Client: The target is an acetyltransferase-like enzyme of the isoleucine patch superfamily, from Alphaproteobacteria: MKGVKVRDRVICDGLSPSIGTAGLLELGSRTSFRGKRRRTRLGAADGATLRIGDRCFINSGTVIEASSRIEIGSRTKIGDEVLILDSNYHEVSEGAGVKSAPIAIGRNVWIGNRAIILPGVSVGDHSVIAAGSVVTRDVPARAVVAGNPARVVRDVACSDTYVRP

The starting design is a 65-residue minibinder: MDEVLDELERLVFNFNWIVDDPDAGRKVDKFVVAVLTAKSEEDQKKAFKKFKKFLKEYEEKKKKQ

In silico complex, binder last:
């Protein structure tokens, strides 16, 4: 049966996610993936953890791959072709080695299409990352950021329990 | 401002989840960035009105296909 179950760990519309994991991959209840043009890609390297909370939505072509730790809070919506990678995969300075640093994305965050989240970034709850942004530094809770590199452009006024309709 | 952002997110999510039209999607992205980066409430409301007009016209075109 191909139907989406209300209590399934993963709900897929279109192409299912490509999962390549040697580490821990946890997907929350009612989290949905859309694969209308390209599959989403999820992975955790050996010894790494990728956790995606409940009731998230992740759109086509988005890549989330943990080399150490990536956490995404509940009800976070992620657009098309977003990159969330906690490793540069290449040595950034001679002799420095490949660097990994955890990424933490809060709950009720909206990440616009084609945004890039760099290693070590924390994104606070209820924040909005505009399409095409490259997030190189922590994003405060309840902030709208835009650009490359992303900068805070305004605040979002909401309670801690608010979920956008 | 919060009201505009809430409605914007809802409209964008619905569009992205239901519609498979990359050209329209790129236009939506431009409207959304204009709303998010507007420097005043007046400019934000103007940008949002243009976005809603685009969505309405797009939906009307799709009904004729």
């Amino acid at each position: 049966m191909k139907g989406v179950k209300v209590r399934d760990r993963v709900i897929c519309d279109g192409l299912s996610p490509s999962i390549g994991t040697a580490g821990l991959l946890e997907l929350g209840s009612r989290t949905s993936f859309r694969g209308k043009r390209r599959r989403t890609r999820l992975g955790a390297a050996d010894g790494a953890t990728l956790r995606i909370g409940d009731r998230c939505f992740i759109n086509s072509g988005t890549v989330i791959e943990a080399s150490s730790r990536i956490e995404i809070g509940s009800r976070t919506k992620i657009g098309d072709e977003v990159l969330i990678l906690d490793s540069n995969y290449h040595e950034v300075s001679e002799g420095a080695g490949v660097k990994s640093a955890p990424i933490a994305i809060g709950r009720n965050v909206w990440i616009g299409n084609r945004a890039i989240i760099l290693p070590g970034v924390s994104v606070g709850d209820h924040s909005v990352i505009a399409a095409g942004s490259v997030v190189t530094r922590d994003v405060p809770a309840r902030a709208v950021v835009a650009g490359n590199p992303a900068r805070v452009v305004r605040d979002v006024a909401c309670s801690d329990t608010y979920v956008r309709p | 401002m919060d009201e505009v952002l809430d409605e914007l997110e809802r409209l964008v999510f619905n569009f992205n989840w239901i519609v498979d039209d990359p050209d329209a999607g790129r236009k939506v992205d431009k409207f959304v960035v204009a709303v998010l980066t507007a420097k005043s409430e007046e400019d934000q409301k103007k940008a949002f009105k243009k976005f809603k007009k685009f969505l309405k016209e797009y939906e009307e075109k799709k009904k004729k296909q």

How does it sit?

Consultant: The structures and binding changes here are all computed predictions, not measurements. On the binder's first helix, Leu8 and Val12 rest against target Trp110, Glu9 forms salt bridges with target Lys77 and Arg164, and Phe13 and Trp17 meet target Phe57. On its second helix, Asp29 pairs with target Arg114, Val32 touches Trp110, and Leu36 covers target Val128, Ala130 and Val144.

Client: Tighter or looser binding after the binder mutation L36Q?

Consultant: Tighter, as predicted. Gln36 keeps target Val128 and Ala130, trades Val144 for Trp110, and adds a backbone hydrogen bond with target Arg154. That suggests this spot can accommodate a polar group. This becomes the working design.

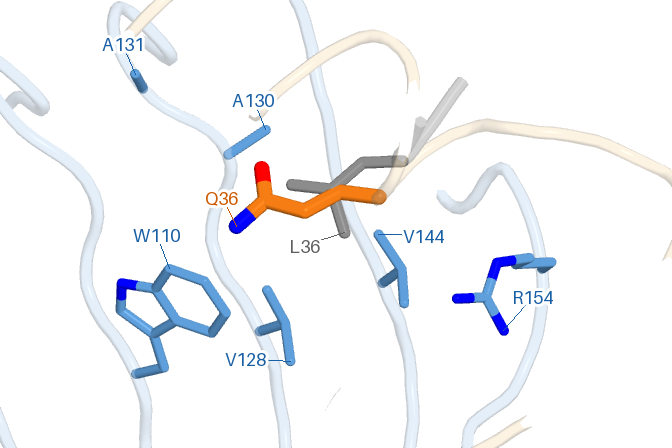
L36Q beside target Trp110, Val128, Ala130 and Arg154, with the old side chain gray, the new one orange and target residues blue. Only one of the repeated predictions is pictured each time, with dashes for its possible hydrogen bonds; only those that persist from model to model count as bonds in the text.

Client: What's the effect of L5I+E9M+Q36L on binding?

Consultant: Negative, in the model. Binder Ile5 reaches target Trp110, while Leu36 leaves it for target Val144. Binder Met9 still lies against target Lys77 and Arg164 but has no charge to pair with them. The lost salt bridges may matter, though the three mutations aren't separated.

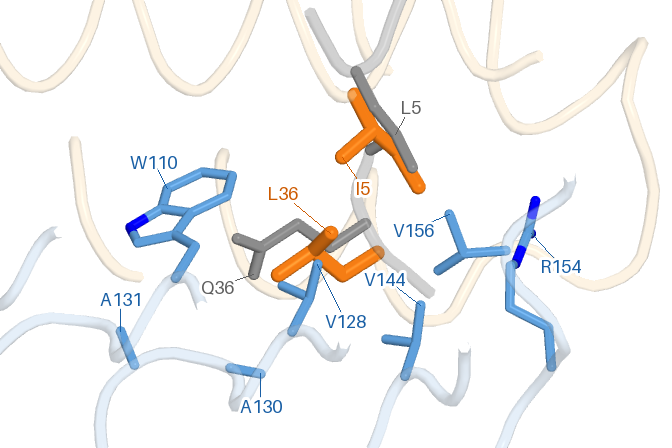
Q36L and L5I among target Trp110, Val128, Val144 and Val156.

Client: Does V12E+V32F compromise recognition of the target?

Consultant: Yes, predicted recognition is badly compromised. Both binder valines lean on target Trp110, and the variant has no reliable placement. Adding a charge and a bulky ring together may disrupt the fit around that tryptophan, but neither can be blamed alone.

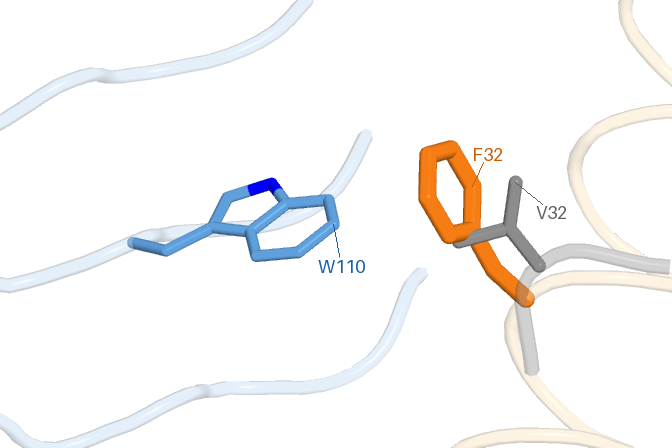
V32F beside target Trp110, with the variant laid onto the earlier design's pose.

Client: Tighter or looser after W17D+Q36L?

Consultant: Looser, by prediction, and the binding position becomes uncertain. Binder Trp17 has no consistent contact in the working design, despite its contacts at the start, so its part is unclear. Q36L also reverses the earlier gain.

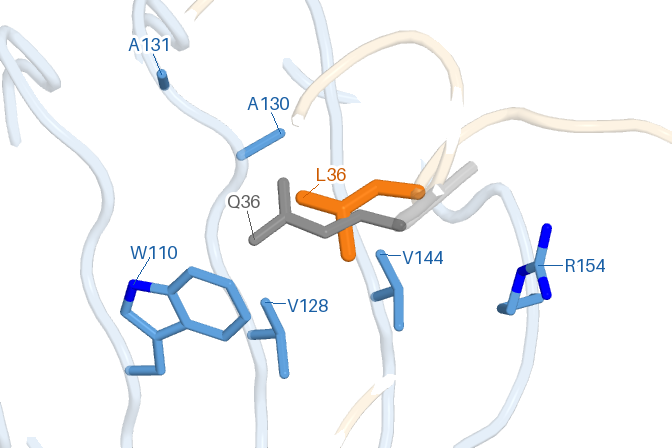
Q36L near target Trp110, Val128, Ala130 and Val144.

Client: What does M1L+V33A do to binding?

Consultant: Negative is the prediction. Binder Met1 has no stable partner, and Leu1 only grazes target Ala157. Shortening binder Val33 leaves it scarcely reaching target Ala131, and binder Asp6 loses a salt bridge with target Arg164. Those losses may outweigh new contacts from binder Val19 and Gln36.

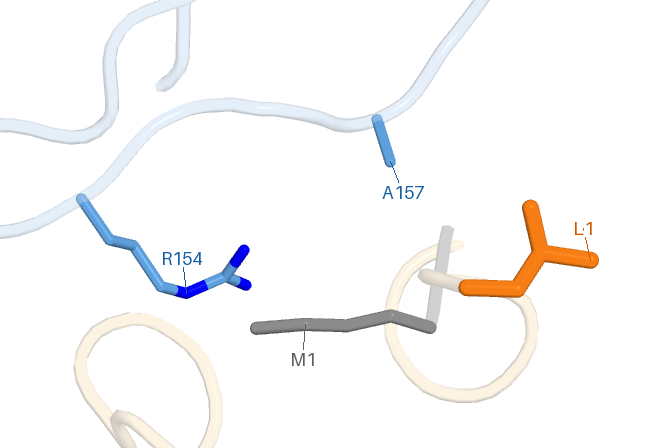
M1L near target Arg154 and Ala157.

Client: Does D29N+V33A compromise recognition?

Consultant: Yes, modelled recognition suffers, with no dependable pose. Binder Asp29 hydrogen-bonds to target Asn113 and pairs with Arg114. Asparagine keeps the shape but drops the charge, a plausible cost, although trimming binder Val33 beside target Ala131 could also contribute.

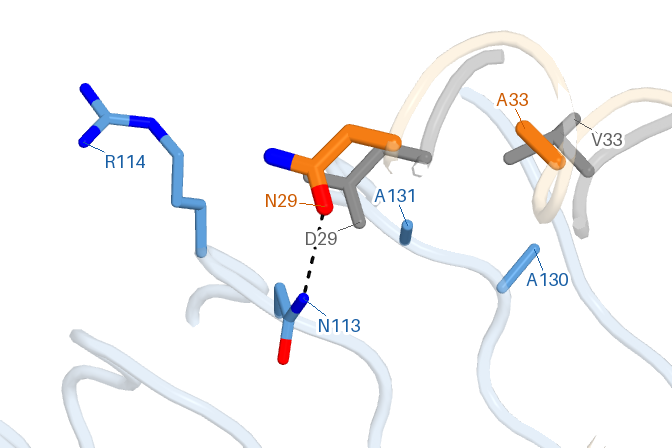
D29N and V33A with target Asn113, Arg114, Ala130 and Ala131.

Client: Tighter or looser after L5I+E9L+W17D?

Consultant: Much looser, as computed. Binder Leu9 cannot make the glutamate's salt bridges to target Lys77 and Arg164, while binder positions 5 and 17 have little contact to lose in the working design. With the variant's placement unresolved, the cause stays open.

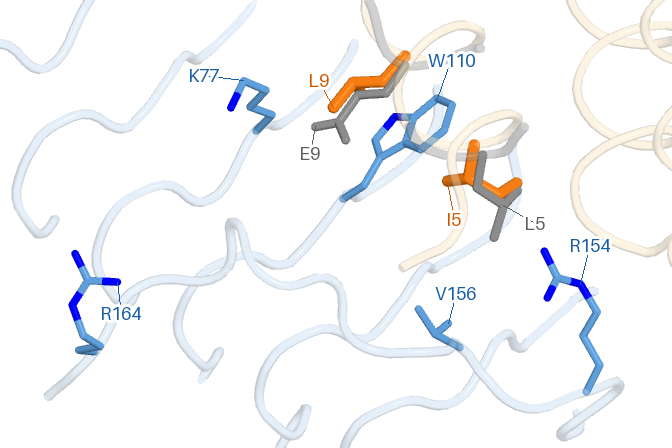
E9L and L5I with target Lys77, Trp110, Val156 and Arg164.

Client: What's the effect of V35E?

Consultant: Strongly negative, the model predicts. Val35, on the binder's second helix, only brushes target Arg154. Glutamate might seem a natural partner for arginine, yet no convincing complex emerges. That faint contact doesn't explain so large a loss.

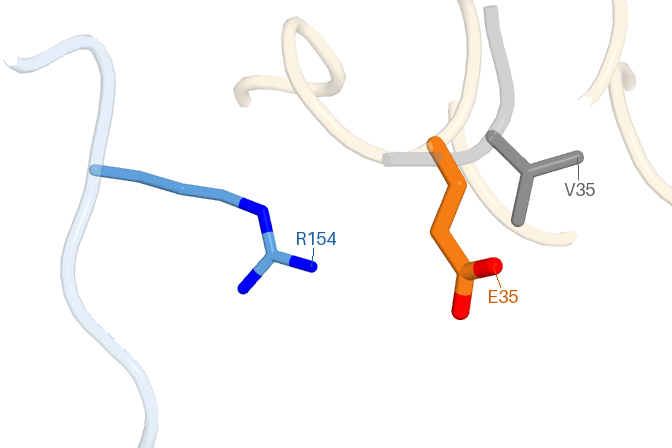
V35E beside target Arg154, with the variant laid onto the earlier design's pose.

Client: Does V4I+V32D+Q36L compromise recognition?

Consultant: No, predicted recognition improves greatly. Binder position 4 makes no lasting contact either way, Asp32 stays against target Trp110, and Leu36 regains target Val144 while keeping the backbone bond with Arg154. Elsewhere, binder Leu5 gains target Val156, and binder Asn16 hydrogen-bonds to target Lys36 and Asn113, though binder Phe13 sheds some contacts. No mutation earns the credit alone, and the preference at position 36 may depend on its neighbours. All three enter the working design.

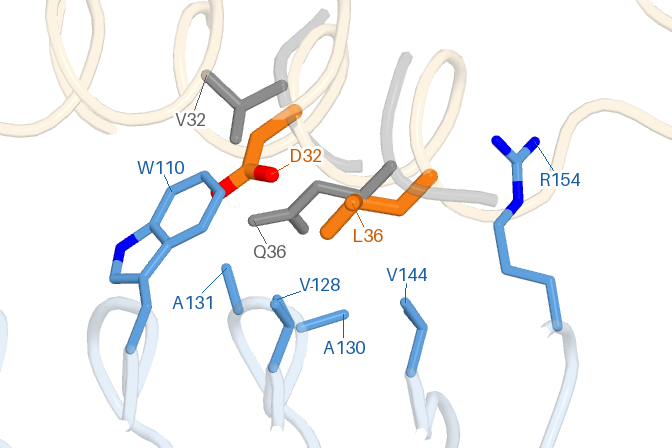
Q36L and V32D among target Trp110, Val128, Ala131 and Val144.

Client: Tighter or looser after V35Y+L36I?

Consultant: Far looser, in the prediction, with no trustworthy pose. Binder Val35 and Leu36 both make backbone hydrogen bonds with target Arg154, and the leucine fills the patch around target Val128. A large ring beside a differently branched side chain may upset that arrangement.

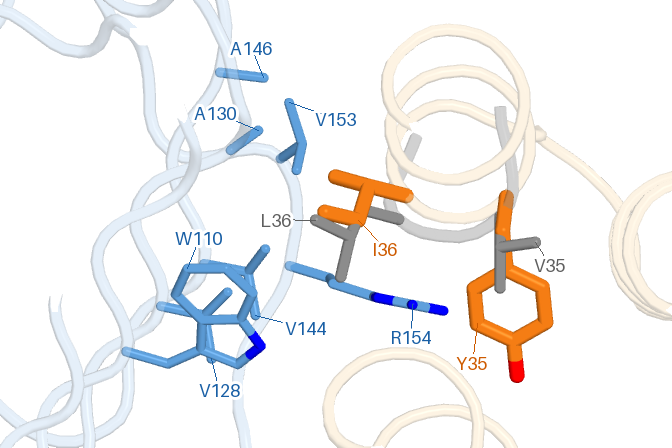
L36I and V35Y with target Val128, Ala130, Val144 and Arg154.

Client: And the effect of A38S+L55I?

Consultant: Negative, as modelled. Ala38, in a binder loop, has a backbone hydrogen bond with target Arg154 that serine doesn't keep. Position 55, on the binder's third helix, has no regular target contact before or after, so any effect there is probably indirect.

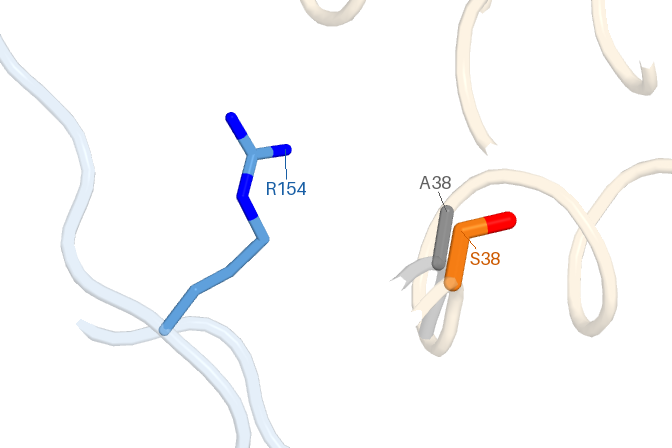
A38S beside target Arg154.

Client: Does G25K compromise recognition?

Consultant: Yes, recognition is expected to weaken. Lys25, on the binder's second helix, gains a salt bridge with target Asp80 where glycine has no settled contact. But binder Leu5, Phe13 and Asn16 lose their contacts with target Val156, Ile78 and Lys36, respectively. Making room for lysine may shift the first helix.

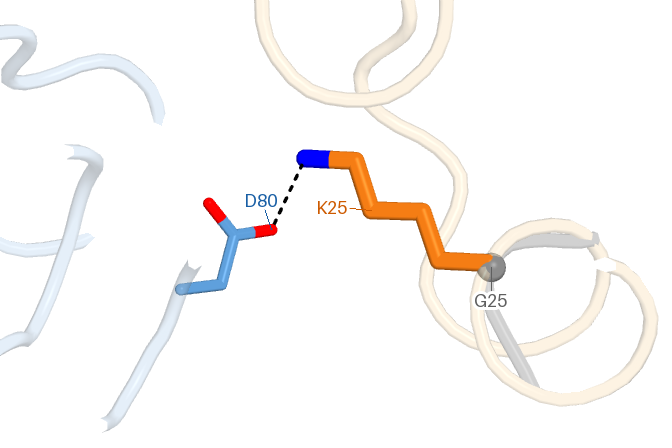
G25K beside target Asp80.

Client: Tighter or looser after E9L alone?

Consultant: Much looser, by prediction. Binder Leu9 touches target Trp110, Val128 and Arg164 but gives up the salt bridges to Lys77 and Arg164. Binder Leu8 also slips off Trp110. In this setting, the new hydrophobic contact apparently doesn't repay the lost charge.

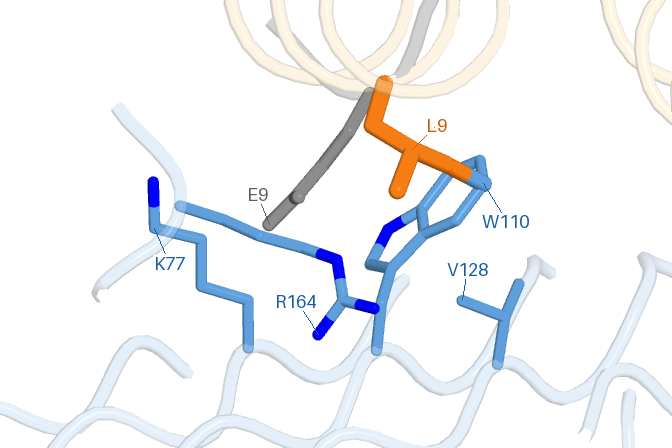
E9L with target Lys77, Trp110, Val128 and Arg164.

Client: What's the effect of E9Y+I18W on binding?

Consultant: Strongly negative, as computed. Binder Tyr9 keeps the glutamate's neighbours without its salt bridges. Binder Ile18 hardly reaches target Arg34, whereas Trp18 spreads across target Asp80, Glu81, Asn113 and Arg114. Meanwhile, binder Leu5, Val12 and Asn16 lose contacts. Extra contact at one position doesn't guarantee a better interface.

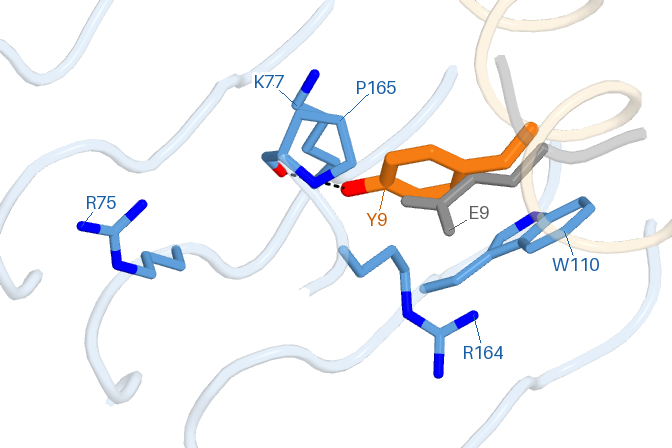
E9Y with target Lys77, Trp110 and Arg164.

Client: Does E9L+V12E compromise recognition?

Consultant: No, predicted recognition improves. Binder Leu9 makes the same contacts as it does alone, and Glu12 lies against target Trp110 in place of valine. Binder Asp2 gains a salt bridge with target Arg154, Phe13 reaches target Trp110, and Asp32 hydrogen-bonds to the backbone of target Ala131. Since E9L alone fares badly, V12E makes the difference here. It may restore useful negative charge one helical turn away, although Glu12 shows no salt bridge itself. Both mutations join the working design.

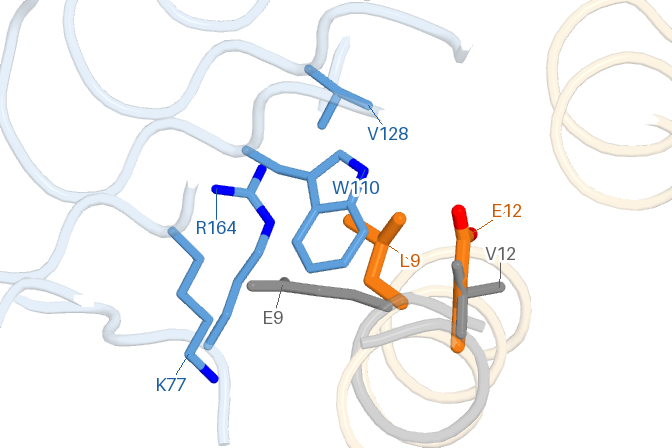
E9L and V12E with target Lys77, Trp110, Val128 and Arg164.

Client: Tighter or looser after L5I+F13G+V19I?

Consultant: Far looser, the model predicts, and it cannot place the variant reliably. Binder Phe13 nestles among target Phe57, Lys77 and Trp110, and glycine both removes that ring and tends to destabilize helices. That is a likely cause, but binder Leu5, against target Val128 and Val156, changes too, as does Val19, which skims target Lys36.

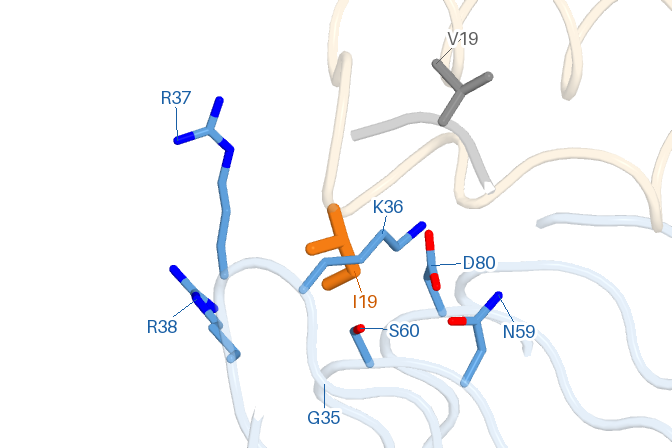
V19I near target Lys36, Arg37, Asn59 and Asp80, with the variant laid onto the earlier design's pose.

Client: Which design comes out best overall?

Consultant: The one carrying V4I+E9L+V12E+V32D relative to the start, with position 36 back at leucine. Its predicted binding is far better than the starting design's, and its interface is modelled with confidence.

Its sequence is: MDEILDELLRLEFNFNWIVDDPDAGRKVDKFDVAVLTAKSEEDQKKAFKKFKKFLKEYEEKKKKQ

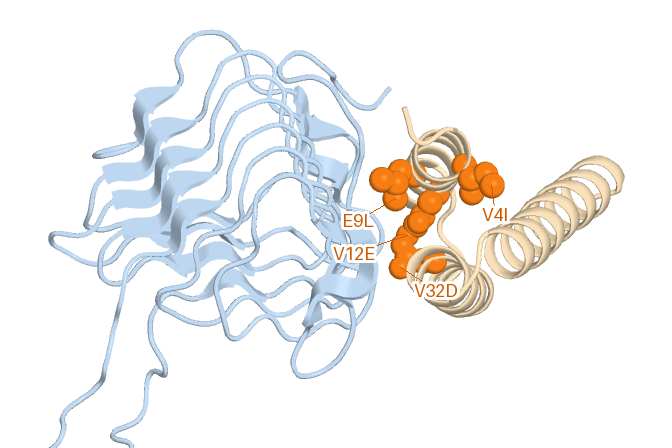
The whole final complex, with the target pale blue, the binder pale orange and side chains that differ from the start as orange spheres.

Client: So what does this target want from a binder?

Consultant: The predictions favor a hydrophobic centre bordered by acidic side chains. Binder Leu5, Leu9 and Leu36 gather around target Val128, Val33 meets target Ala131, and the aromatic Phe13 and Trp17 cover target Phe57. Around them, binder Asp2, Asp20 and Asp29 pair with target Arg154, Arg37 and Arg114, respectively, while binder Asp6, Asn16 and Asp32 supply hydrogen bonds. Many of those roles rest on modelled contacts rather than isolated mutations.

The predictions also favor keeping a glutamate near target Trp110, either at binder position 9 or, better, at 12 with leucine at 9. They disfavor losing that charge without replacement, glutamate at binder position 35, and lysine at 25. More tentatively, since the mutations come in groups, they disfavor stripping the rings from binder positions 13 and 17, neutralizing 29, shrinking 33, or adding bulky aromatics at 32 and 35.